The target is a C4-type zinc ribbon domain-containing protein from Nitrospirota, or possibly one domain of it: MKDTLKFLIDLQEKDSGILKKRAFIDKVPLRIFEKDEPLKRANVELESIKHKNEALLKKKRDKEASLNDINEKINKMKSRAADLKTNKEYQAHLKEIETFEKDISTAEENILMIMEELDNSLKQQEEKAKNVASETDKINAFKKELEQEVEKYEKELSLLKDEREKLSSAIDPDTYKTYMTLLKTGSGVAVTQAKNEICLGCDMNIPPQLFVELKKNQEIIQCQQCRRILYYSDTE

The starting design is an 83-residue minibinder: PDEFDFYEDDFEEYFNAIFREYRQIMKLILKKFKENRDSGDDGFDDDDIQLLKKFMKWFMKFLEDYLYWRDLFFDDDDEEDED

A model of the two together, with the target as the first chain:
């Protein structure tokens, strides 16, 4: 009878280890998904900033091209000034040049405004990209550690399953069936200590007559409240 | 301490809760594939395919674990013999 209880205690230790490792592995994809969602959102935001900056760069290049076209027109108009024959023609030509020079000044102001906005937005892009890269590295390291721990647990589970099969085959079939039922319904605790006439599995009192029978160690005794298999130990 | 509370009081409730989370994630992944095809893009890059493969591998492993525990905790043959 003591040997049977020792086998049940050892079997429960193996099964507790198996259940704990299974629970860890089952939740790994959920833990990874929780980490990935904020990173996905951060990447979408970074991509939005990149598209804004590309549009600003294009706008800047378009304005610079327009400025060059205006400068070419002014240069042609200046070179043609020597061909003008009347003062009225010359004054009209100068006034036209002044209009284009004002357009140049306006275009230059617009380019400076675009450059200032681009400068600020490029700083935002760089800072965000650095943060995204840092978070990506942390999450990839976390995933790698989880995957390594899963691989370790799978190997340990294989060994634990082999060991439990050996233990279970040495236990009387009726007792083993009782143990498995209790393991399922007792949240992984089928065997527990009775101490000071109290079941440590459910904290309820054990009738004194039953506790005396438990101390005799002659038969399998179950708690009347939670049905867990009881064992007695006079060690503290 | 409460370190021993790895599962809810009912193994079936634990399995169903985890299974629902896996199904929800699968639906999100498949929705992405459908949206890519409907938009007229190439639809399927290597990253999306690898995500699906990795998630399917975990899902199959979860089902194997469930079947292992079902065989240990439930004797369906005994229940089939009852009237």
């Amino acid at each position: 009878m003591k040997d049977t209880l020792k086998f049940l205690i050892d079997l429960q230790e193996k099964d507790s280890g198996i259940l704990k490792k299974r629970a860890f592995i089952d939740k790994v994809p959920l833990r990874i998904f929780e980490k990935d969602e904020p990173l996905k959102r951060a990447n979408v935001e970074l991509e939005s900033i990149k598209h804004k900056n590309e549009a600003l760069l294009k706008k800047k290049r378009d304005k610079e091209a327009s400025l060059n076209d205006i400068n070419e027109k002014i240069n042609k108009m200046k070179s043609r000034a020597a061909d003008l024959k009347t003062n009225k023609e010359y004054q009209a030509h100068l006034k036209e040049i002044e209009t284009f020079e004002k357009d140049i000044s306006t275009a230059e102001e617009n380019i400076l405004m675009i450059m200032e906005e681009l400068d600020n937005s490029l700083k935002q892009q760089e800072e965000k990209a650095k943060n995204v890269a840092s978070e990506t590295d942390k999450i990839n390291a976390f995933k790698k550690e989880l995957e390594q721990e899963v691989e370790k647990y799978e190997k340990e589970l294989s060994l634990l399953k082999d060991e439990r099969e050996k233990l279970s085959s040495a236990i009387d079939p009726d007792t083993y069936k009782t143990y498995m039922t209790l393991l399922k319904t007792g949240s992984g605790v089928a065997v527990t200590q009775a101490k000071n006439e109290i079941c440590l599995g459910c904290d309820m009192n054990i009738p004194p007559q039953l506790f005396v029978e438990l101390k005799k160690n002659q038969e399998i005794i179950q708690c009347q409240q939670c049905r867990r298999i009881l064992y007695y130990s006079d060690t503290e | 301490p409460d370190e021993f509370d790895f599962y809810e009081d009912d193994f079936e409730e634990y399995f169903n809760a985890i299974f629902r989370e896996y199904r929800q994630i699968m639906k999100l992944i498949l929705k992405k594939f459908k949206e890519n095809r409907d938009s007229g893009d190439d639809g399927f890059d290597d990253d999306d395919i690898q995500l699906l493969k990795k998630f399917m591998k975990w899902f199959m492993k979860f089902l194997e674990d469930y079947l292992y525990w079902r065989d240990l905790f439930f004797d369906d043959d005994d229940e089939e013999d009852e009237d």

The site is largely helical. One stretch of the target presents the hydrophobic Ile18 and Leu19, the charged Arg22 and Asp26, and then a nonpolar patch of Pro29, Leu30, Ile32 and Phe33. Other target helices contribute Glu147, Glu154 and Lys161, along with Met180, Leu183 and Lys184. The binder lays two helices against this surface. All structures and outcomes described here come from computational prediction, and none has been measured. Each mutant is built from the best design so far, called the template, and compared with it. Mutations always refer to the binder.

For binding to the target, F6E/D65V/D78E is predicted to be harmful. In the template, binder Asp65, on the second helix, forms a salt bridge with target Arg22. The two loop residues contribute little: Phe6 has no persistent partner, and Asp78 only grazes target Lys177. The mutant cannot be placed reliably on the target, so its contacts are unknown. Valine removes a charge and is β-branched, which tends to suit helices poorly, but the loss cannot be assigned to any one of the three mutations. The starting design remains the template.

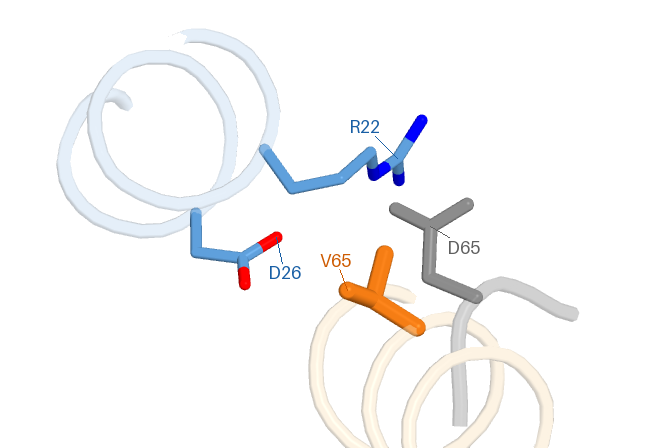
D65V beside target Arg22 and Asp26, with the old side chain in gray, the new one in orange and target residues in blue. Here and below, any dashes link polar atoms that lie close in one sampled model; the description keeps to bonds found in a majority of the models.

The D65S mutant is predicted to be a stronger binder than the template. Serine gives up the salt bridge but still rests against target Arg22, while binder Trp58 gains a contact with target Ile25. The ion pair is therefore dispensable in the model. A small, neutral side chain may let the second helix settle more closely, although the contacts do not establish this. D65S is carried forward.

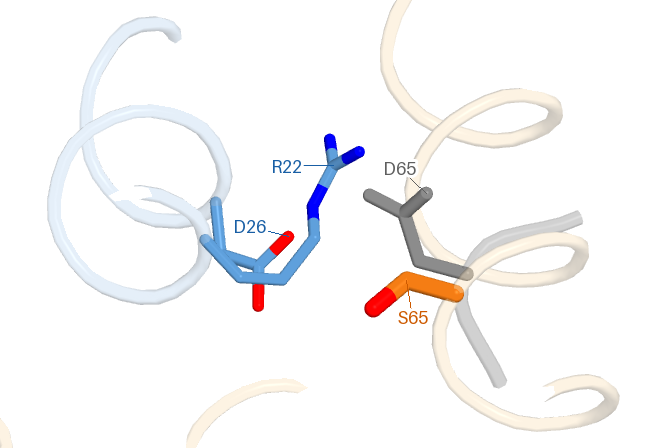
D65S with target Arg22 and Asp26.

If the binder takes on D9E/F15Q/W58V, its engagement with the target will likely be severely impaired. In the template, binder Trp58 lies among target Ile25, Val28, Pro29 and Val150. Binder Asp9 makes a backbone hydrogen bond to target Ser187, and binder Phe15 only brushes target Asp26. No dependable binding mode emerges for the mutant. Valine is much too short to cover the surface that the indole ring covers, making W58V a plausible cause, though it is not tested alone. The mutations are discarded.

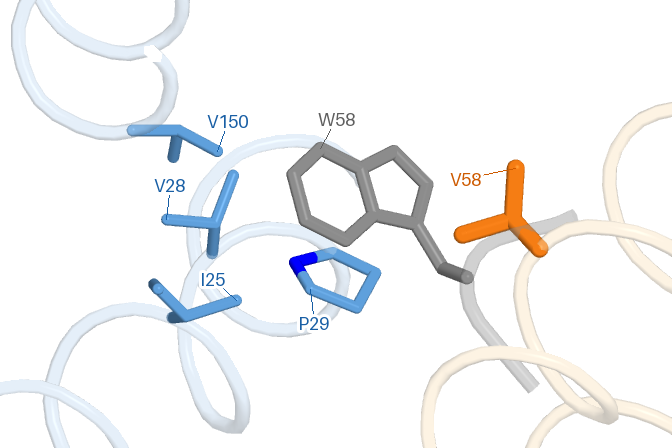
W58V with target Ile25, Val28, Pro29 and Val150, the mutant superimposed on the template's pose.

I18R is predicted to be detrimental to binding. Binder Ile18, on the first helix, lies against target Lys27, and arginine replaces this contact with two positive charges in close proximity. Binder Glu21 also loses its hold on target Leu30. New contacts from binder Phe6 to target Lys20 and Ala23, and from the binder Glu8 backbone to target Ser187, do not compensate. Charge repulsion is the likely explanation, and isoleucine is retained.

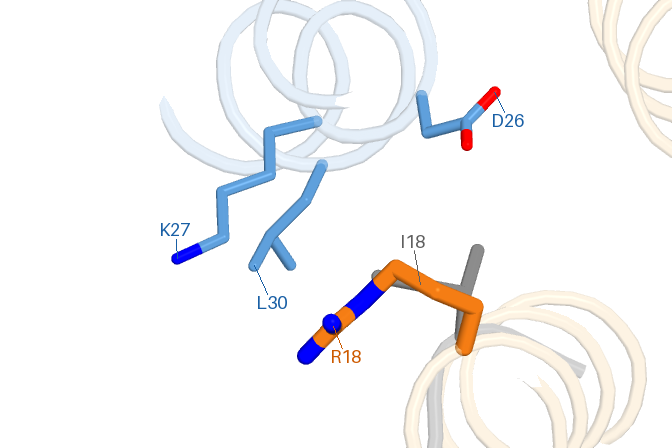
I18R with target Asp26, Lys27 and Leu30.

Built from the same template, F73L is modelled as a much weaker binder. Binder Phe73, near the end of the second helix, sits against target Met180, Leu183 and Lys184. With leucine there, the complex is no longer predicted with any certainty. Because leucine is also hydrophobic, the result suggests that this patch needs the reach or flat face of the aromatic ring. Phe73 stays.

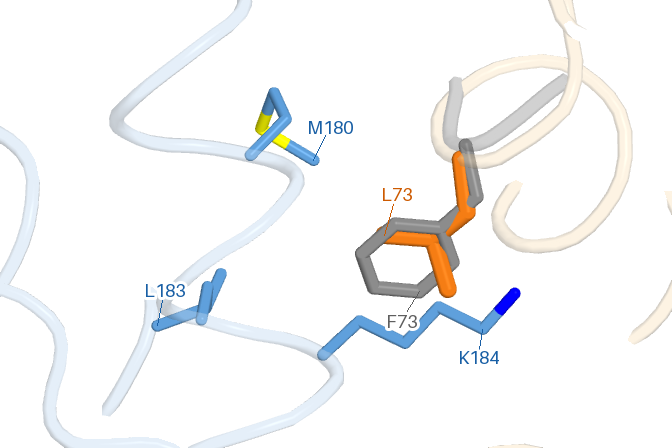
F73L with target Met180, Leu183 and Lys184.

With E3M, engagement with the target is expected to be preserved. Binder Glu3, in the N-terminal loop, makes only glancing contact with target Lys27, and methionine finds no lasting partner. The contact between binder Trp58 and target Ile25 disappears without evident cost. Position 3 appears peripheral, and the mutation is not adopted.

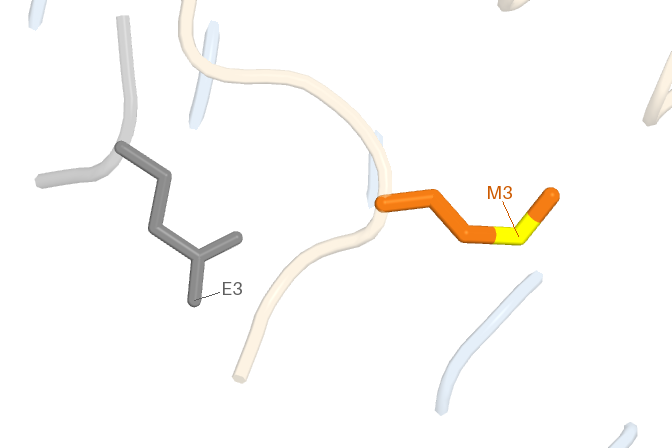
E3M, with the template superimposed on the mutant's pose and no target residue near enough to draw.

F11I has an adverse effect on predicted binding. Binder Phe11, early in the first helix, contacts target Leu19 and Lys184; isoleucine keeps Leu19 but exchanges Lys184 for Gly188. Binder Phe6 picks up target Asp15 and Ser16. However, the hydrogen bonds from binder Asp9 to target Ser187 and from binder Tyr14 to target Asp26 are lost, as is the contact of binder Leu28 with target Phe33. Such scattered losses suggest that the first helix shifts in this template, which is kept unchanged.

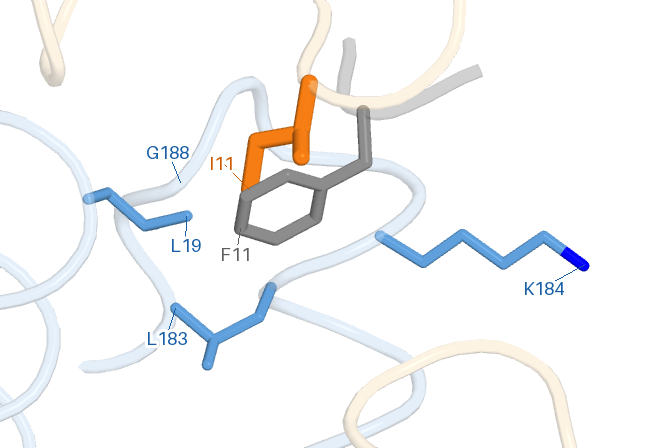
F11I with target Leu19, Leu183, Lys184 and Gly188.

The D2Q/Y22K/S65A mutant is predicted to bind far more weakly than the template. Binder Tyr22 normally hydrogen-bonds to the backbone of target Asp26 and lies against that residue, Pro29 and Leu30. Binder Ser65 touches target Arg22, whereas binder Asp2 has no regular contact. The mutant yields no trustworthy docked structure. Replacing a well-engaged ring with a flexible, charged lysine is the most obvious liability, but the mutations are not separated, and none is kept.

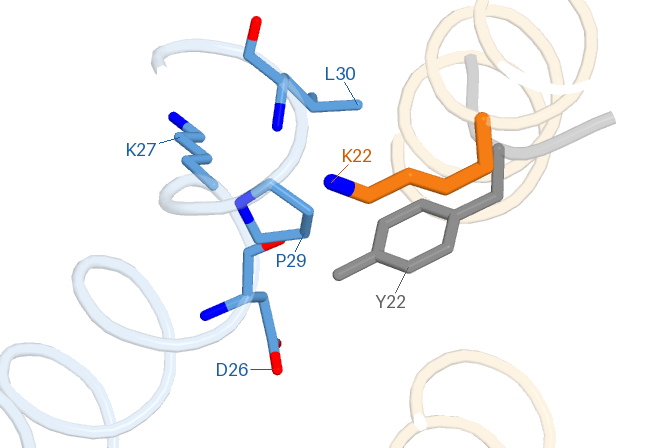
Y22K with target Asp26, Lys27, Pro29 and Leu30, the mutant overlaid on the template's pose.

If the binder acquires W58Y, its engagement will likely be enhanced. Tyrosine meets the same target residues as tryptophan: Ile25, Val28, Pro29 and Val150. Elsewhere, binder Asp9 loses its hydrogen bond to target Ser187, and binder Phe11 leaves target Lys184, so the contacts alone do not account for the gain. The smaller ring may simply fit this hydrophobic surface better. The template now carries W58Y/D65S.

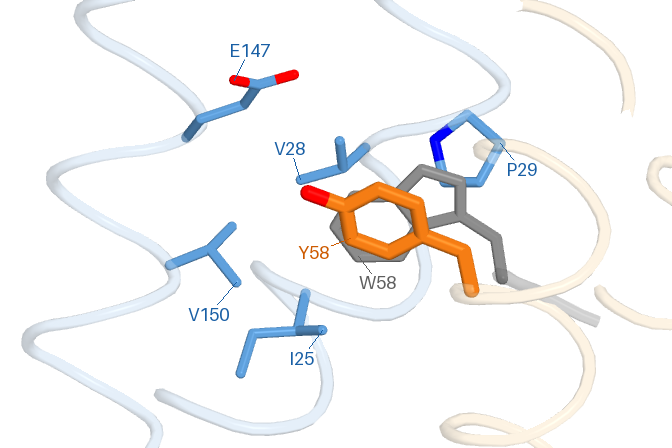
W58Y with target Ile25, Val28, Pro29, Glu147 and Val150.

For binding, I25A is predicted to be very harmful. Binder Ile25 projects from the first helix onto target Pro29, Leu30 and Phe33, and the alanine mutant has no well-defined position on the target. Alanine favors helices, so the loss more probably reflects the removal of nonpolar bulk from this patch. Isoleucine is kept.

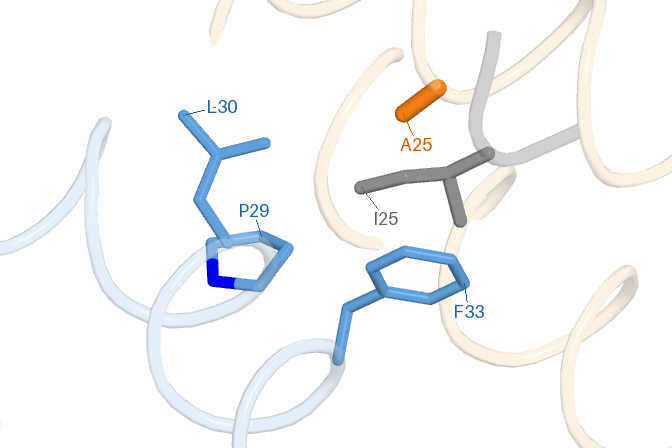
I25A with target Pro29, Leu30 and Phe33.

The Y68W mutant is computed to bind neither more strongly nor more weakly than the template. Binder Tyr68, on the second helix, lies along target Lys161. The larger indole keeps this contact and also reaches target Ile18 and Arg164, while binder Phe11 regains target Leu19. The site accommodates the bigger ring, but added contact does not by itself bring a predicted benefit. The template is unchanged.

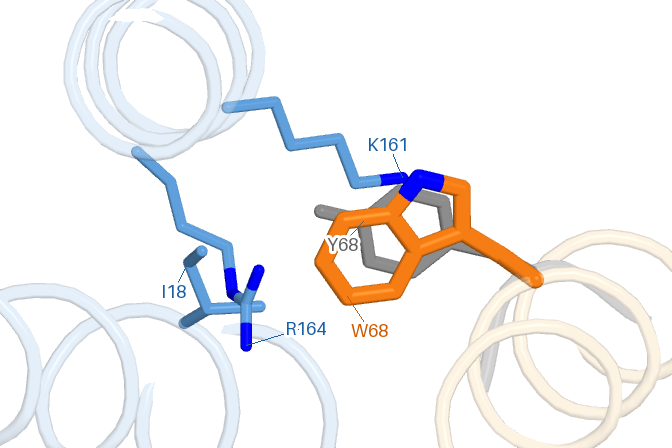
Y68W with target Ile18, Lys161 and Arg164.

With E21V, engagement is expected to be greatly impaired. Both glutamate and valine at this first-helix position touch target Leu30. The other changes are modest: binder Phe11 gains target Lys184, and binder Phe4 loses target Leu19. These contacts do not explain so large an effect. Valine's lower helix propensity or the loss of a solvent-facing charge may contribute. Glu21 is retained.

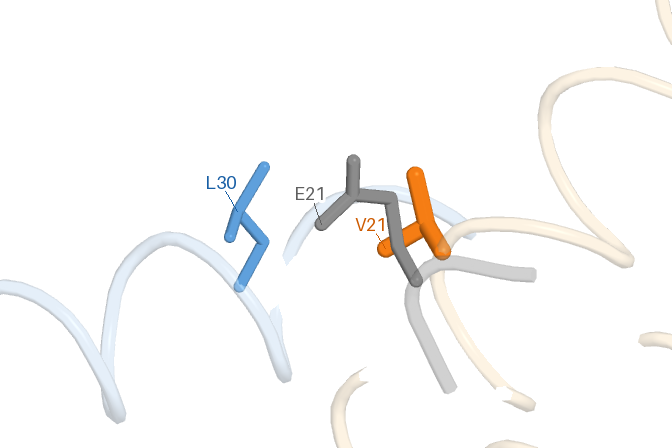
E21V with target Leu30.

Y14E is predicted to be highly damaging to binding. Binder Tyr14, on the first helix, donates a hydrogen bond to target Asp26, and the mutant can no longer be docked convincingly. Glutamate is not ordinarily a donor and would bring its negative charge toward that of the aspartate. This mismatch, together with the loss of the ring, probably underlies the result. Tyr14 stays.

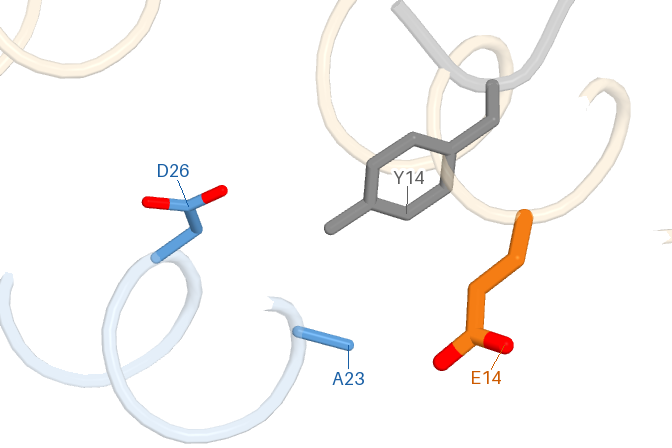
Y14E with target Ala23 and Asp26.

The F4D mutant is modelled as binding about as well as the template. Binder Phe4 reaches from the N-terminal loop to target Leu19 and Lys20, whereas aspartate makes no sustained contact. That an aromatic residue can be removed so cheaply suggests that this loop's contacts are incidental. The mutation is not carried forward.

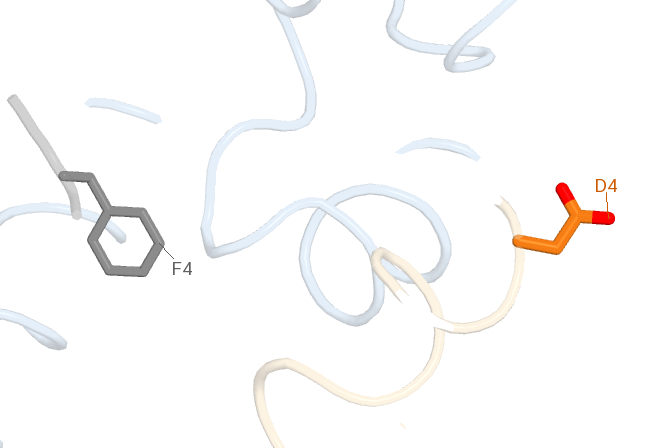
F4D, with the template overlaid on the mutant's pose and no target residue within drawing range.

If the binder takes on F11I/K54L/Y68W, its engagement will likely be enhanced. Binder Phe11 has no stable partner in the current template, but isoleucine meets target Leu19 and Leu183. Binder Leu54, on the second helix, trades the lysine's salt bridge with target Glu147 for nonpolar contact with target Pro29 and Ile32. Binder Trp68 again extends from target Lys161 to target Ile18 and Arg164. Nearby, binder Phe55 gains target Pro29 and Leu30, binder Ile25 loses Leu30, and binder Ile18 moves from target Lys27 to Asp26. Binder Phe4 releases target Leu19.

Individually, F11I is unfavorable on an earlier template and Y68W is neutral on this one. Better coverage of the hydrophobic patch through K54L is thus an attractive explanation, but that mutation is never isolated, and the three may act together. All three enter the template.

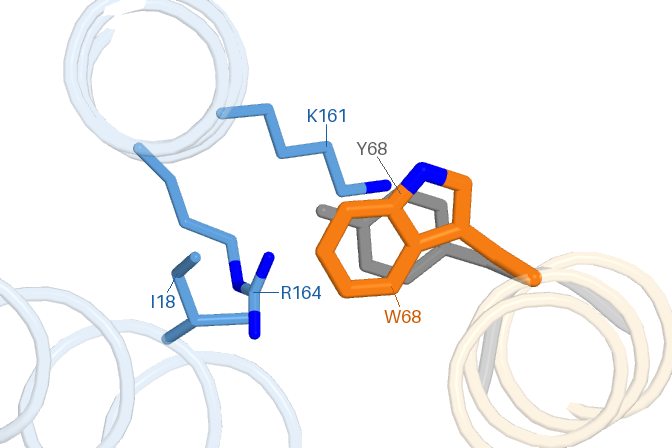
Y68W in the triple mutant, with target Ile18, Lys161 and Arg164.

K32D/S65Y/D76N is predicted to be inconsequential for binding. Binder Lys32 pairs with target Glu37 but sits near the like charge of target Lys40; aspartate pairs with Lys40 instead. Binder Tyr65 contacts target Arg22 as serine does, so small size is not essential here. Binder Asn76 forfeits the aspartate's salt bridge with target Lys177. Binder Leu72 gains target Met180, while binder Trp69 loses target Asp15 and Ile18. Gains and losses may cancel, and the mutations are not adopted.

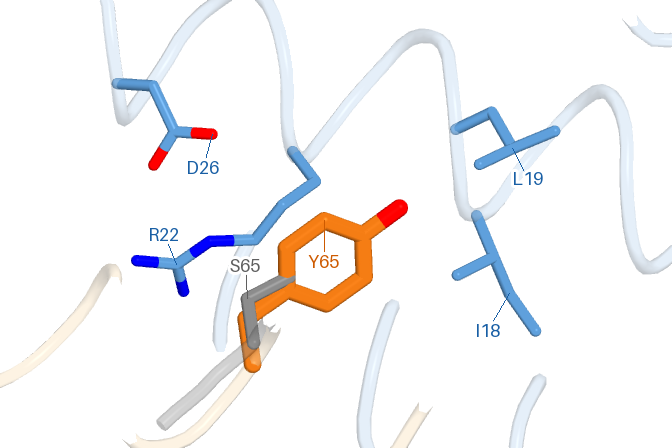
S65Y with target Ile18, Leu19, Arg22 and Asp26.

The best design overall carries F11I/K54L/W58Y/D65S/Y68W. Its interface is modelled with confidence, and it is predicted to bind far better than the starting design.

Its sequence is: PDEFDFYEDDIEEYFNAIFREYRQIMKLILKKFKENRDSGDDGFDDDDIQLLKLFMKYFMKFLESYLWWRDLFFDDDDEEDED

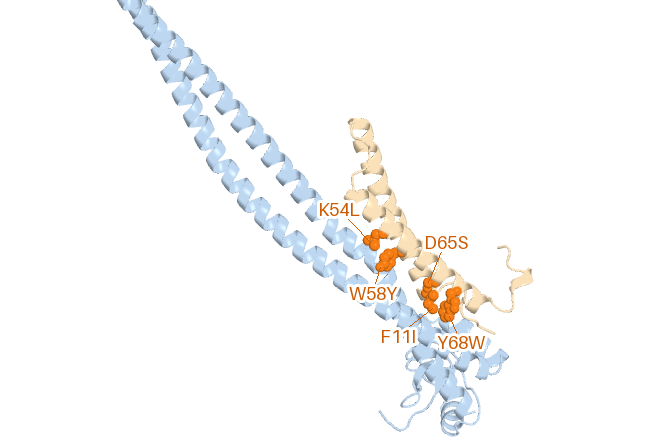
The final complex, with the target in pale blue, the binder in pale orange and side chains that differ from the start as orange spheres.

The predictions favor a binder that covers the target's nonpolar stretch from Ile25 to Phe33 using both helices. Binder position 25 needs a substantial hydrophobic side chain against target Phe33, and position 58 favors tyrosine over tryptophan against target Ile25, Val28, Pro29 and Val150. Binder Tyr22, Leu54 and Phe55 complete this cover, although their individual contributions are unresolved. Two further anchors are binder Tyr14, which donates a hydrogen bond to target Asp26, and binder Phe73, whose ring lies on target Met180 and Lys184.

Opposite target Arg22, neutral serine is preferred to aspartate at binder position 65, and several modelled salt bridges appear expendable. Binder position 68 accepts tyrosine or tryptophan, the preference at position 11 seems to depend on context, and positions 3 and 4 tolerate the substitutions tried. The predictions disfavor trimming binder Ile25 or Phe73, replacing binder Glu21 with valine, and introducing like charges, whether an acid at position 14 facing target Asp26 or a base at position 18 beside target Lys27.